Designing a minibinder for an archaeal nucleotidyltransferase domain protein

The target is a nucleotidyltransferase domain-containing protein from Candidatus Bathyarchaeota archaeon.

Target sequence: MELREKLGLESVIIFGSYAKGNYTTASDIDLLIVFNDEKSSEDEVYKGLMKDIQLPRVELHLIPKKDLKAYKESRWIKVVEKEGIKIL

Starting binder: SERERRRRAALARLLGALPGIAARAARRPDPRLAFYKAVKEAARESGLPIYVVPAVKYYLRARGKLLRHDDGRPELLATPEEMFDDLLEVALAQ

Computed backbone of the complex, before any changes:
Amino acid sequence: MELREKLGLESVIIFGSYAKGNYTTASDIDLLIVFNDEKSSEDEVYKGLMKDIQLPRVELHLIPKKDLKAYKESRWIKVVEKEGIKIL
Amino acid sequence: SERERRRRAALARLLGALPGIAARAARRPDPRLAFYKAVKEAARESGLPIYVVPAVKYYLRARGKLLRHDDGRPELLATPEEMFDDLLEVALAQ
Repeated sequence: MELREKLGLESVIIFGSYAKGNYTTASDIDLLIVFNDEKSSEDEVYKGLMKDIQLPRVELHLIPKKDLKAYKESRWIKVVEKEGIKIL
Repeated sequence: SERERRRRAALARLLGALPGIAARAARRPDPRLAFYKAVKEAARESGLPIYVVPAVKYYLRARGKLLRHDDGRPELLATPEEMFDDLLEVALAQ
């Protein structure tokens, strides 16, 4: 995925109802995304992904690499990593 | 505990700000981005760890208390009091 390299994406995990298989057509797709904040700003990553993703019900949860250590201490993130579907 | 007490107070502050955040974001050219950024800043100002923000947004949508329109506009379907009880359970379960 060329967008991955342009935006500095390091990890993408689908989680929530889609990952658990209990979604409906009204359900949002939750993406947890770790990006290299030295390559791209959060705004650039958001706008680049939303331009490429043509689904109106995508929720992006962006984590700059500099904050990853703090996020990994969260029980919430541990659950996402265990139950989610890793794309990248 | 003292950590739980601080977390409860911070959550109350964030949720009290959320209606205004949603209303202002709905008027922006990119409501989804505007809402996302404003919630992060409010969480920081309230003293919540930044890793709580994704869980807050996810659970409000999952519990039918935040509607995200196709154009990204957020709409709250619950009062701060109603959102507090739902999110407190999630915040304390972490």

All structures and outcomes here are model predictions, untested by experiment.

Trial 1. What does L33R do to the starting binder?

Prediction: The modelled interaction is essentially unchanged. In the binder's second helix, Arg33 rests on target Tyr46 as leucine did and adds salt bridges to target Glu42 and Asp43. Binder Arg32 and Tyr36 lose some packing, which may offset the gain. The starting design remains the current lead.

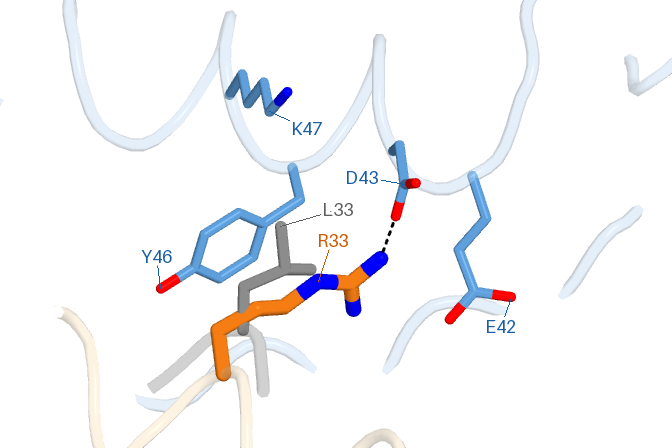
L33R near target Glu42, Asp43, Tyr46 and Lys47, with the old side chain gray, the new one orange and target residues blue. Dashes in these pictures mark polar contacts in a single prediction; the description keeps to bonds found in a majority of the models.

Trial 2. How does L33R/A55L/K65Y fare?

Prediction: It is expected to be a much stronger binder and becomes the current lead. Binder Arg33 pairs with target Asp43 and lies against Tyr46 and the like-charged Lys47. In the third helix, Leu55 offers target Trp76 more hydrophobic surface than alanine did, while loop residue Tyr65 makes no lasting contact. Since L33R alone was neutral, the gain probably needs at least one of the other mutations.

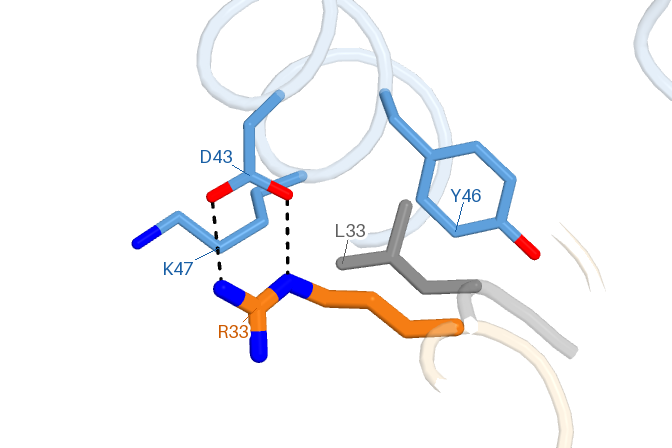
L33R with target Asp43, Tyr46 and Lys47.

Trial 3. What happens with I50V/Y51F/L55F in the third helix?

Prediction: The design underperforms the current lead in silico. The shorter Val50 keeps target Tyr71 but loses isoleucine's packing on Asp67 and Ala70. Phe51 still meets target Tyr71 and Ser74, and Phe55 still meets Trp76. The reduced reach at position 50 is a plausible cause, though it is not isolated.

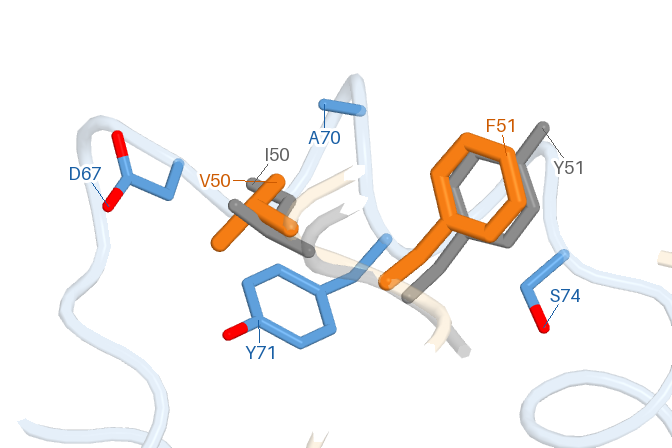
Y51F and I50V with target Asp67, Ala70, Tyr71 and Ser74.

Trial 4. What about Y36H/I50D/Y51L?

Prediction: It is predicted to bind far worse, with no reliable placement on the target. In the current lead, binder Tyr36 hydrogen-bonds to target Glu42 and packs on Tyr46 and Leu62, while binder Ile50 and Tyr51 lie against target Tyr71. Histidine shortens the first contact, and Asp50 would bring a negative charge near target Asp67. Either could hurt.

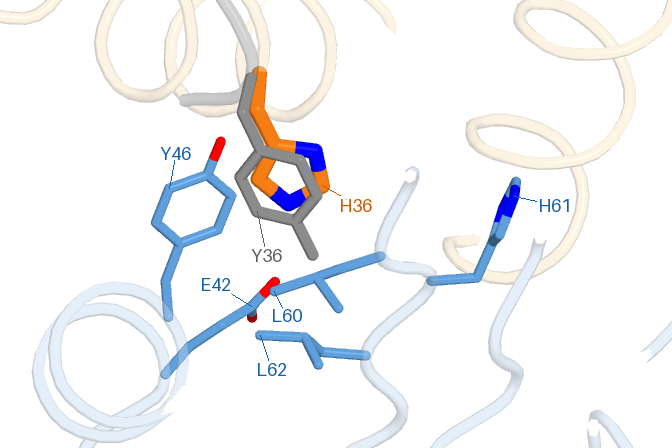
Y36H laid onto the earlier design's pose, with target Glu42, Tyr46, Leu60, His61 and Leu62.

Trial 5. How does P54L/R68Y/Q94L compare?

Prediction: The modelled interaction gets much weaker. Leu54 extends proline's contacts with target Tyr71 and Trp76 to His61 and Ile63. However, Tyr68, on a binder strand, gives up arginine's salt bridges to target Asp28 and Glu59, and the terminal Leu94 loses glutamine's hydrogen bonds to target Ser74, Arg75 and Trp76. These polar losses may contribute.

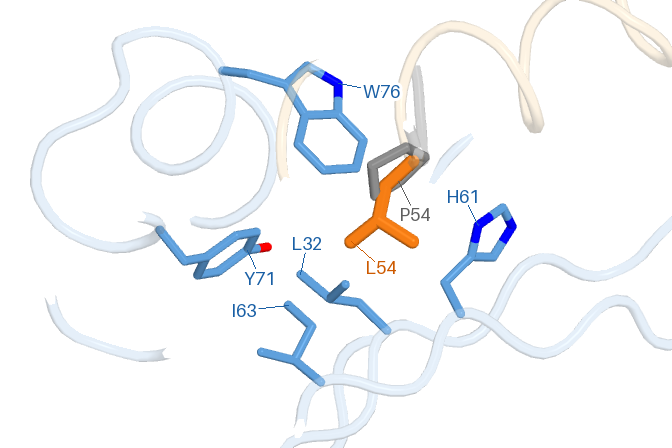
P54L with target Leu32, His61, Ile63, Tyr71 and Trp76.

Trial 6. What does P54F do alone?

Prediction: It is expected to be a far weaker binder. Phenylalanine keeps target Trp76 and trades Tyr71 for Phe15, His61 and Val80, while binder Tyr36 loses its packing on target Tyr46 and Leu62. The bulky ring may shift the binder enough to loosen its second helix.

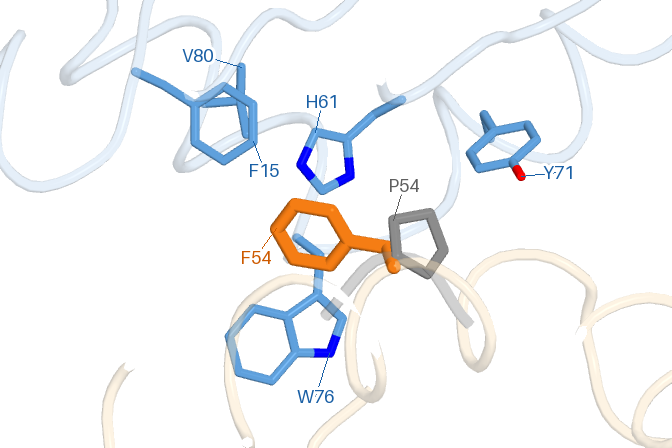
P54F with target Phe15, His61, Tyr71, Trp76 and Val80.

Trial 7. What is the effect of R61K?

Prediction: The design is predicted to bind worse. From the third helix, binder Arg61 forms salt bridges with target Asp28, Asp30 and Glu59. Lysine keeps the aspartates but loses Glu59, suggesting that arginine's broad guanidinium group spans this acidic cluster better.

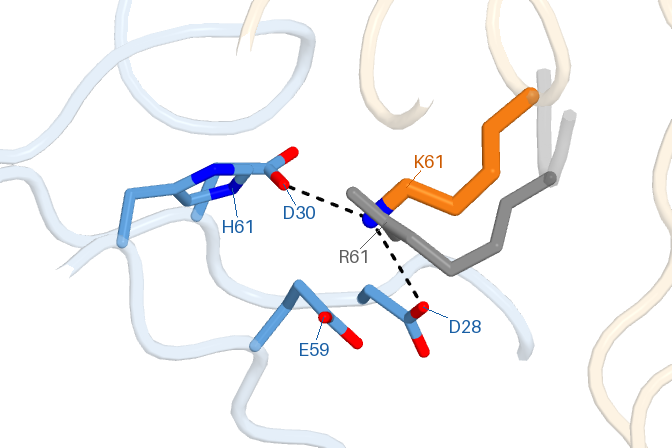
R61K with target Asp28, Asp30, Glu59 and His61.

Trial 8. How does R32E/R33E/K40R fare in the second helix?

Prediction: It underperforms badly in silico and finds no dependable binding position. Binder Arg32 had hydrogen-bonded to the backbone of target Pro56, while Arg33 and Lys40 paired with target Asp43 and Glu42. Reversing charges beside this acidic surface probably causes repulsion, though the milder K40R cannot be judged separately.

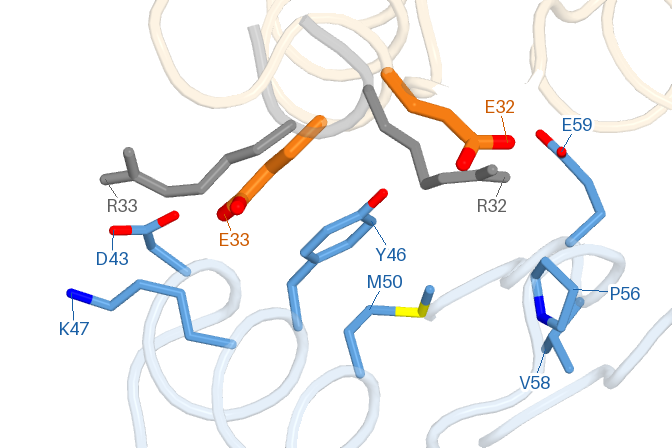
R32E and R33E laid onto the earlier design's pose, with target Asp43, Tyr46, Lys47, Met50, Pro56, Val58 and Glu59.

Trial 9. What happens with P54A/L55I/R68L?

Prediction: It is predicted to bind much worse, and no trustworthy complex emerges. Binder Pro54 and Leu55, which both packed on target Trp76, change shape. Leu68 cannot reproduce arginine's salt bridges or its hydrogen bond to the backbone of target Val58. Any of these could contribute.

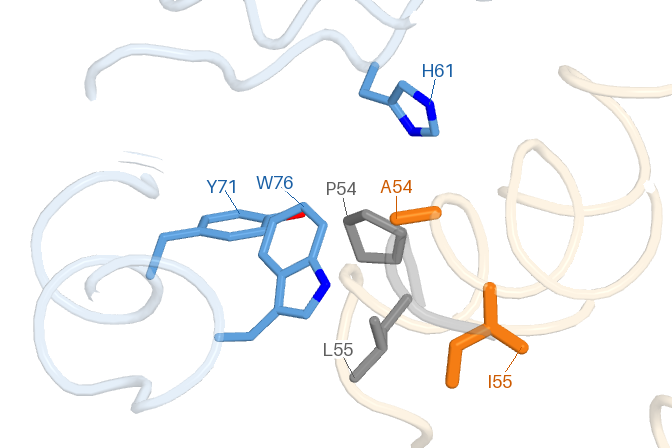
P54A and L55I laid onto the earlier design's pose, with target His61, Tyr71 and Trp76.

Trial 10. What does R33K do?

Prediction: The modelled interaction gets weaker. Lysine still lies against target Tyr46 and Lys47 but loses arginine's salt bridge to Asp43. A positive charge near target Lys47 may be a liability unless an acidic partner compensates for it.

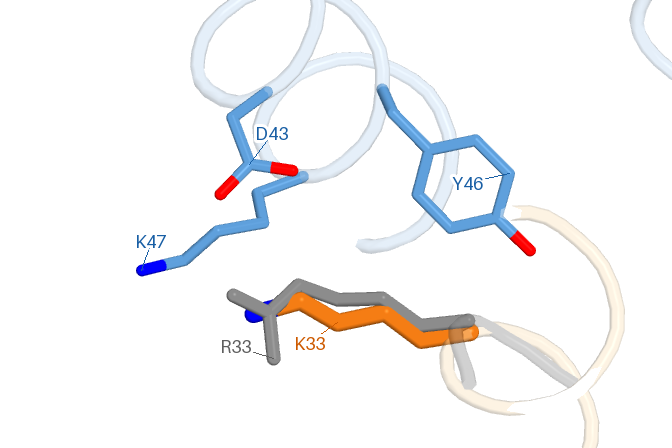
R33K with target Asp43, Tyr46 and Lys47.

Trial 11. How does Y58M compare?

Prediction: It is expected to be a stronger binder and becomes the current lead. In the third helix, tyrosine packed on target Phe15, Gly16 and Asp30. Methionine here keeps only Phe15, while binder Pro54 gains contact with target His61. A slimmer, flexible side chain may let the helix settle better, but the contacts alone do not explain the gain.

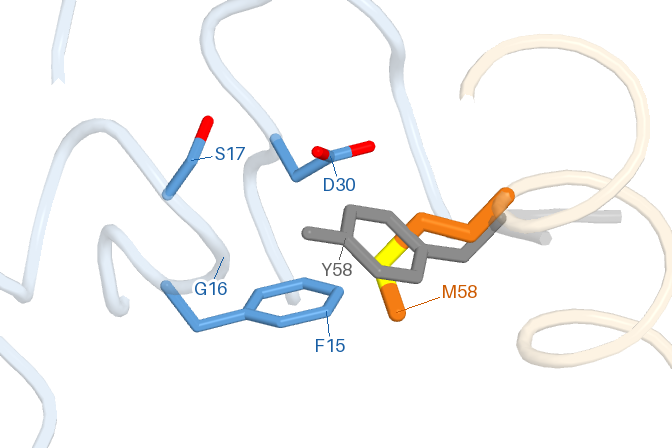
Y58M with target Phe15, Gly16, Ser17 and Asp30.

Trial 12. What about P54H?

Prediction: The design is predicted to bind far worse. Histidine retains proline's packing on target His61 and Trp76 and adds a hydrogen bond to His61, but binder Ile50 loses target Asp67. As with phenylalanine, a larger ring seems to disturb contacts elsewhere.

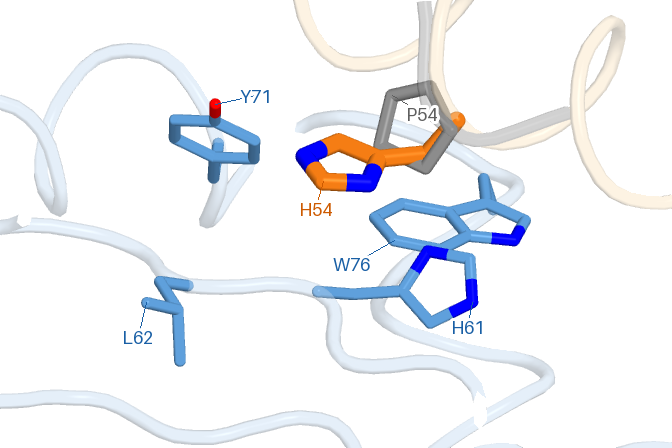
P54H with target His61, Leu62, Tyr71 and Trp76.

Trial 13. What is the effect of A26R/Y51G/A91V?

Prediction: It outperforms the current lead in silico and takes its place. Gly51 gives up tyrosine's packing on target Tyr71 and Ser74 but keeps its backbone hydrogen bond to Trp76. Positions 26 and 91, in the binder's first and fourth helices, have no persistent target contact before or after. The contacts do not account for the gain, and no single mutation can be credited.

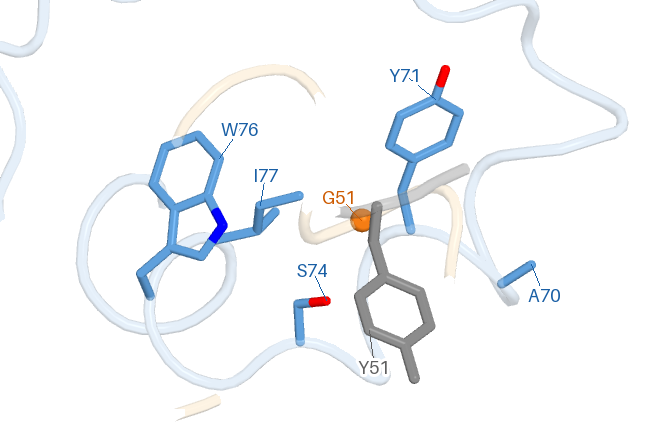
Y51G with target Ala70, Tyr71, Ser74, Trp76 and Ile77.

Trial 14. How does R44K/R68A/D70R fare?

Prediction: The modelled interaction gets far weaker. In the second helix, Lys44 loses arginine's salt bridge to target Asp67. Ala68 forfeits the salt bridge to target Glu59 and the hydrogen bond to Val58, while loop position 70 only grazes the target either way. Losing the arginine contacts is the likeliest explanation.

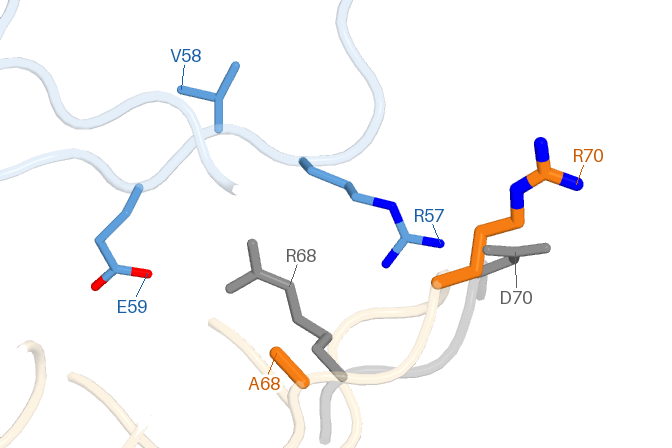
R68A and D70R with target Arg57, Val58 and Glu59.

Trial 15. What does Y36H do alone?

Prediction: It is expected to be a much weaker binder. Histidine still touches target Tyr46 but loses tyrosine's packing on Leu62 and its hydrogen bonds to Glu42 and the Leu62 backbone. The site appears to need tyrosine's longer ring and hydroxyl. This mutation may also explain much of the loss in trial 4.

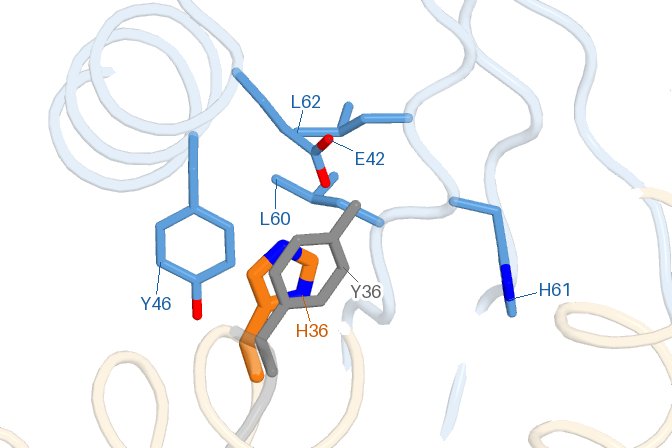
Y36H with target Glu42, Tyr46, Leu60, His61 and Leu62.

Trial 16. What happens with Y36R/K40S/D70L?

Prediction: It underperforms sharply in silico, without a reliable bound arrangement. Binder Tyr36 and Lys40 both engaged target Glu42 and the Leu62 backbone. Arginine lacks the aromatic ring, and serine is short and uncharged, so that shared anchor is probably lost. Binder Asp70 had only brushed target Arg57.

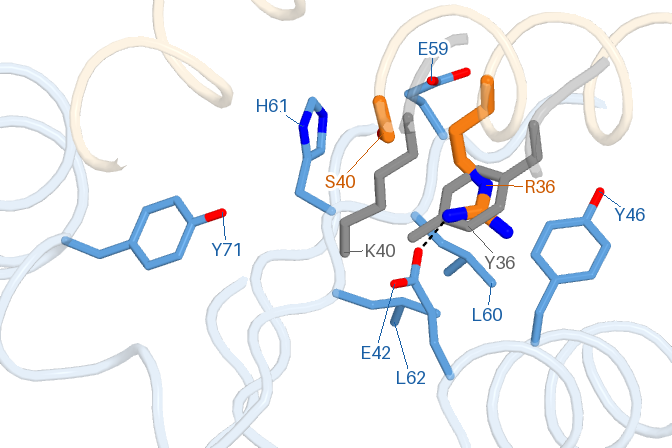
Y36R and K40S with target Glu42, Tyr46, Glu59, Leu60, His61, Leu62 and Tyr71.

Trial 17. How does K37N/I50Y/P54I compare?

Prediction: The design is predicted to bind worse. Asn37 hydrogen-bonds to target Asp43, which lysine hardly reached. Tyr50 loses target Asp67 and Ala70, and Ile54 trades target Tyr71 for Phe15. Binder Gly51 and Gln94 also lose their hydrogen bonds to target Trp76, suggesting that the bulkier residues unseat this end of the interface.

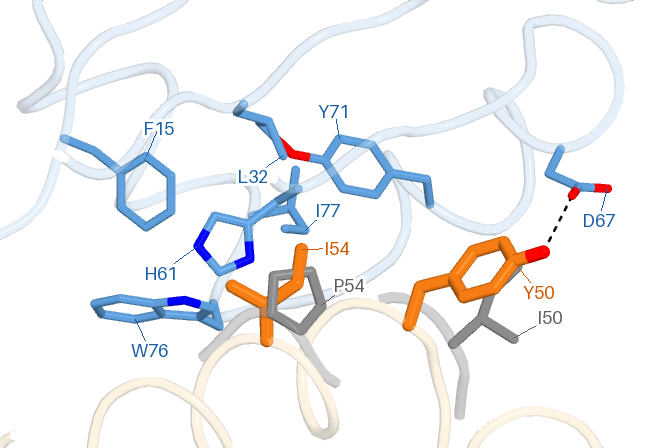
P54I and I50Y with target Phe15, Leu32, His61, Asp67, Tyr71, Trp76 and Ile77.

Trial 18. What about Y36H/R68Y/D70E?

Prediction: The modelled interaction gets much weaker. His36 holds none of tyrosine's contacts, Tyr68 loses arginine's links to target Val58 and Glu59, and Glu70 stays as peripheral as aspartate was. Y36H was already very costly alone, so the share of the other mutations is unclear.

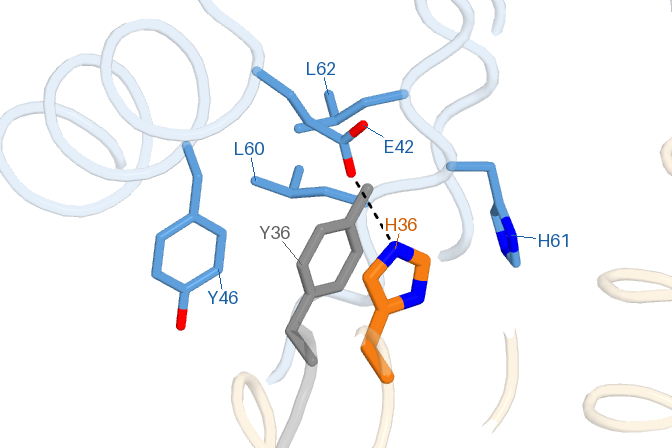
Y36H with target Glu42, Tyr46, Leu60, His61 and Leu62.

Trial 19. What is the effect of G51K/M58Q/R61Q?

Prediction: It is expected to be a far weaker binder, with no credible docked position. Lys51 adds bulk where glycine's backbone bonded to target Trp76, and Gln58 puts a polar group against target Phe15. Gln61 removes the charge facing target Asp28, Asp30 and Glu59. Each could plausibly contribute.

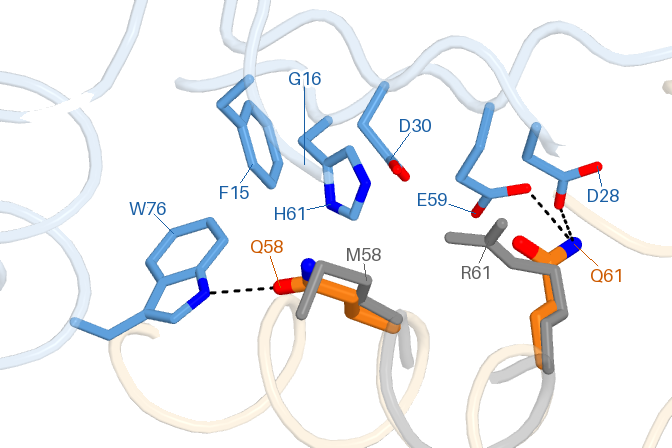
R61Q and M58Q with target Phe15, Gly16, Asp28, Asp30, Glu59, His61 and Trp76.

The best design overall comes from trial 13 and carries A26R/L33R/Y51G/A55L/Y58M/K65Y/A91V. It is predicted to bind far better than the starting design, with a confidently modelled interface.

Final binder: SERERRRRAALARLLGALPGIAARARRRPDPRRAFYKAVKEAARESGLPIGVVPLVKMYLRARGYLLRHDDGRPELLATPEEMFDDLLEVVLAQ

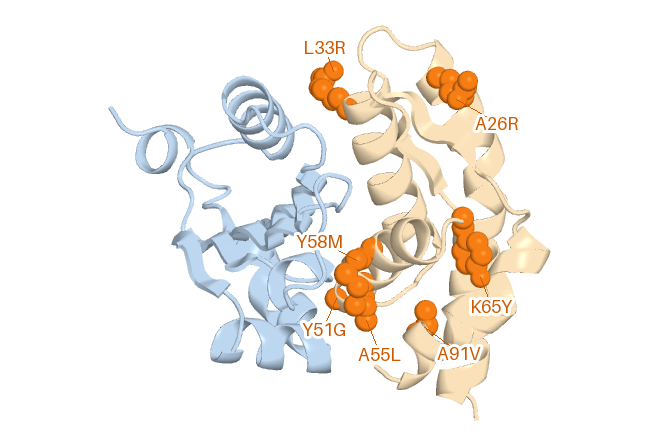
The final complex, with the target pale blue, the binder pale orange and side chains that differ from the start as orange spheres.

What does this target want from a binder?

The predictions favor positive side chains facing its acidic patches. Binder Arg61 spans target Asp28, Asp30 and Glu59, and binder Arg33 pairs with target Asp43; lysine does worse at both positions. Binder Lys40, Arg44 and Arg68 meet target Glu42, Asp67 and Glu59, respectively, and Arg32 bonds to the target backbone, although these were changed only in combinations. Position 36 favors tyrosine, which both packs and hydrogen-bonds among target Glu42, Tyr46 and Leu62.

Along target Tyr71, Trp76 and Phe15, the predictions favor nonpolar residues of modest size: binder Ile50, Pro54, Leu55 and Met58. Glycine suffices at position 51, whose backbone bonds to target Trp76, as does the side chain or backbone of binder Gln94. They argue against enlarging Pro54, replacing Tyr36, and removing or reversing the positive charges at the interface.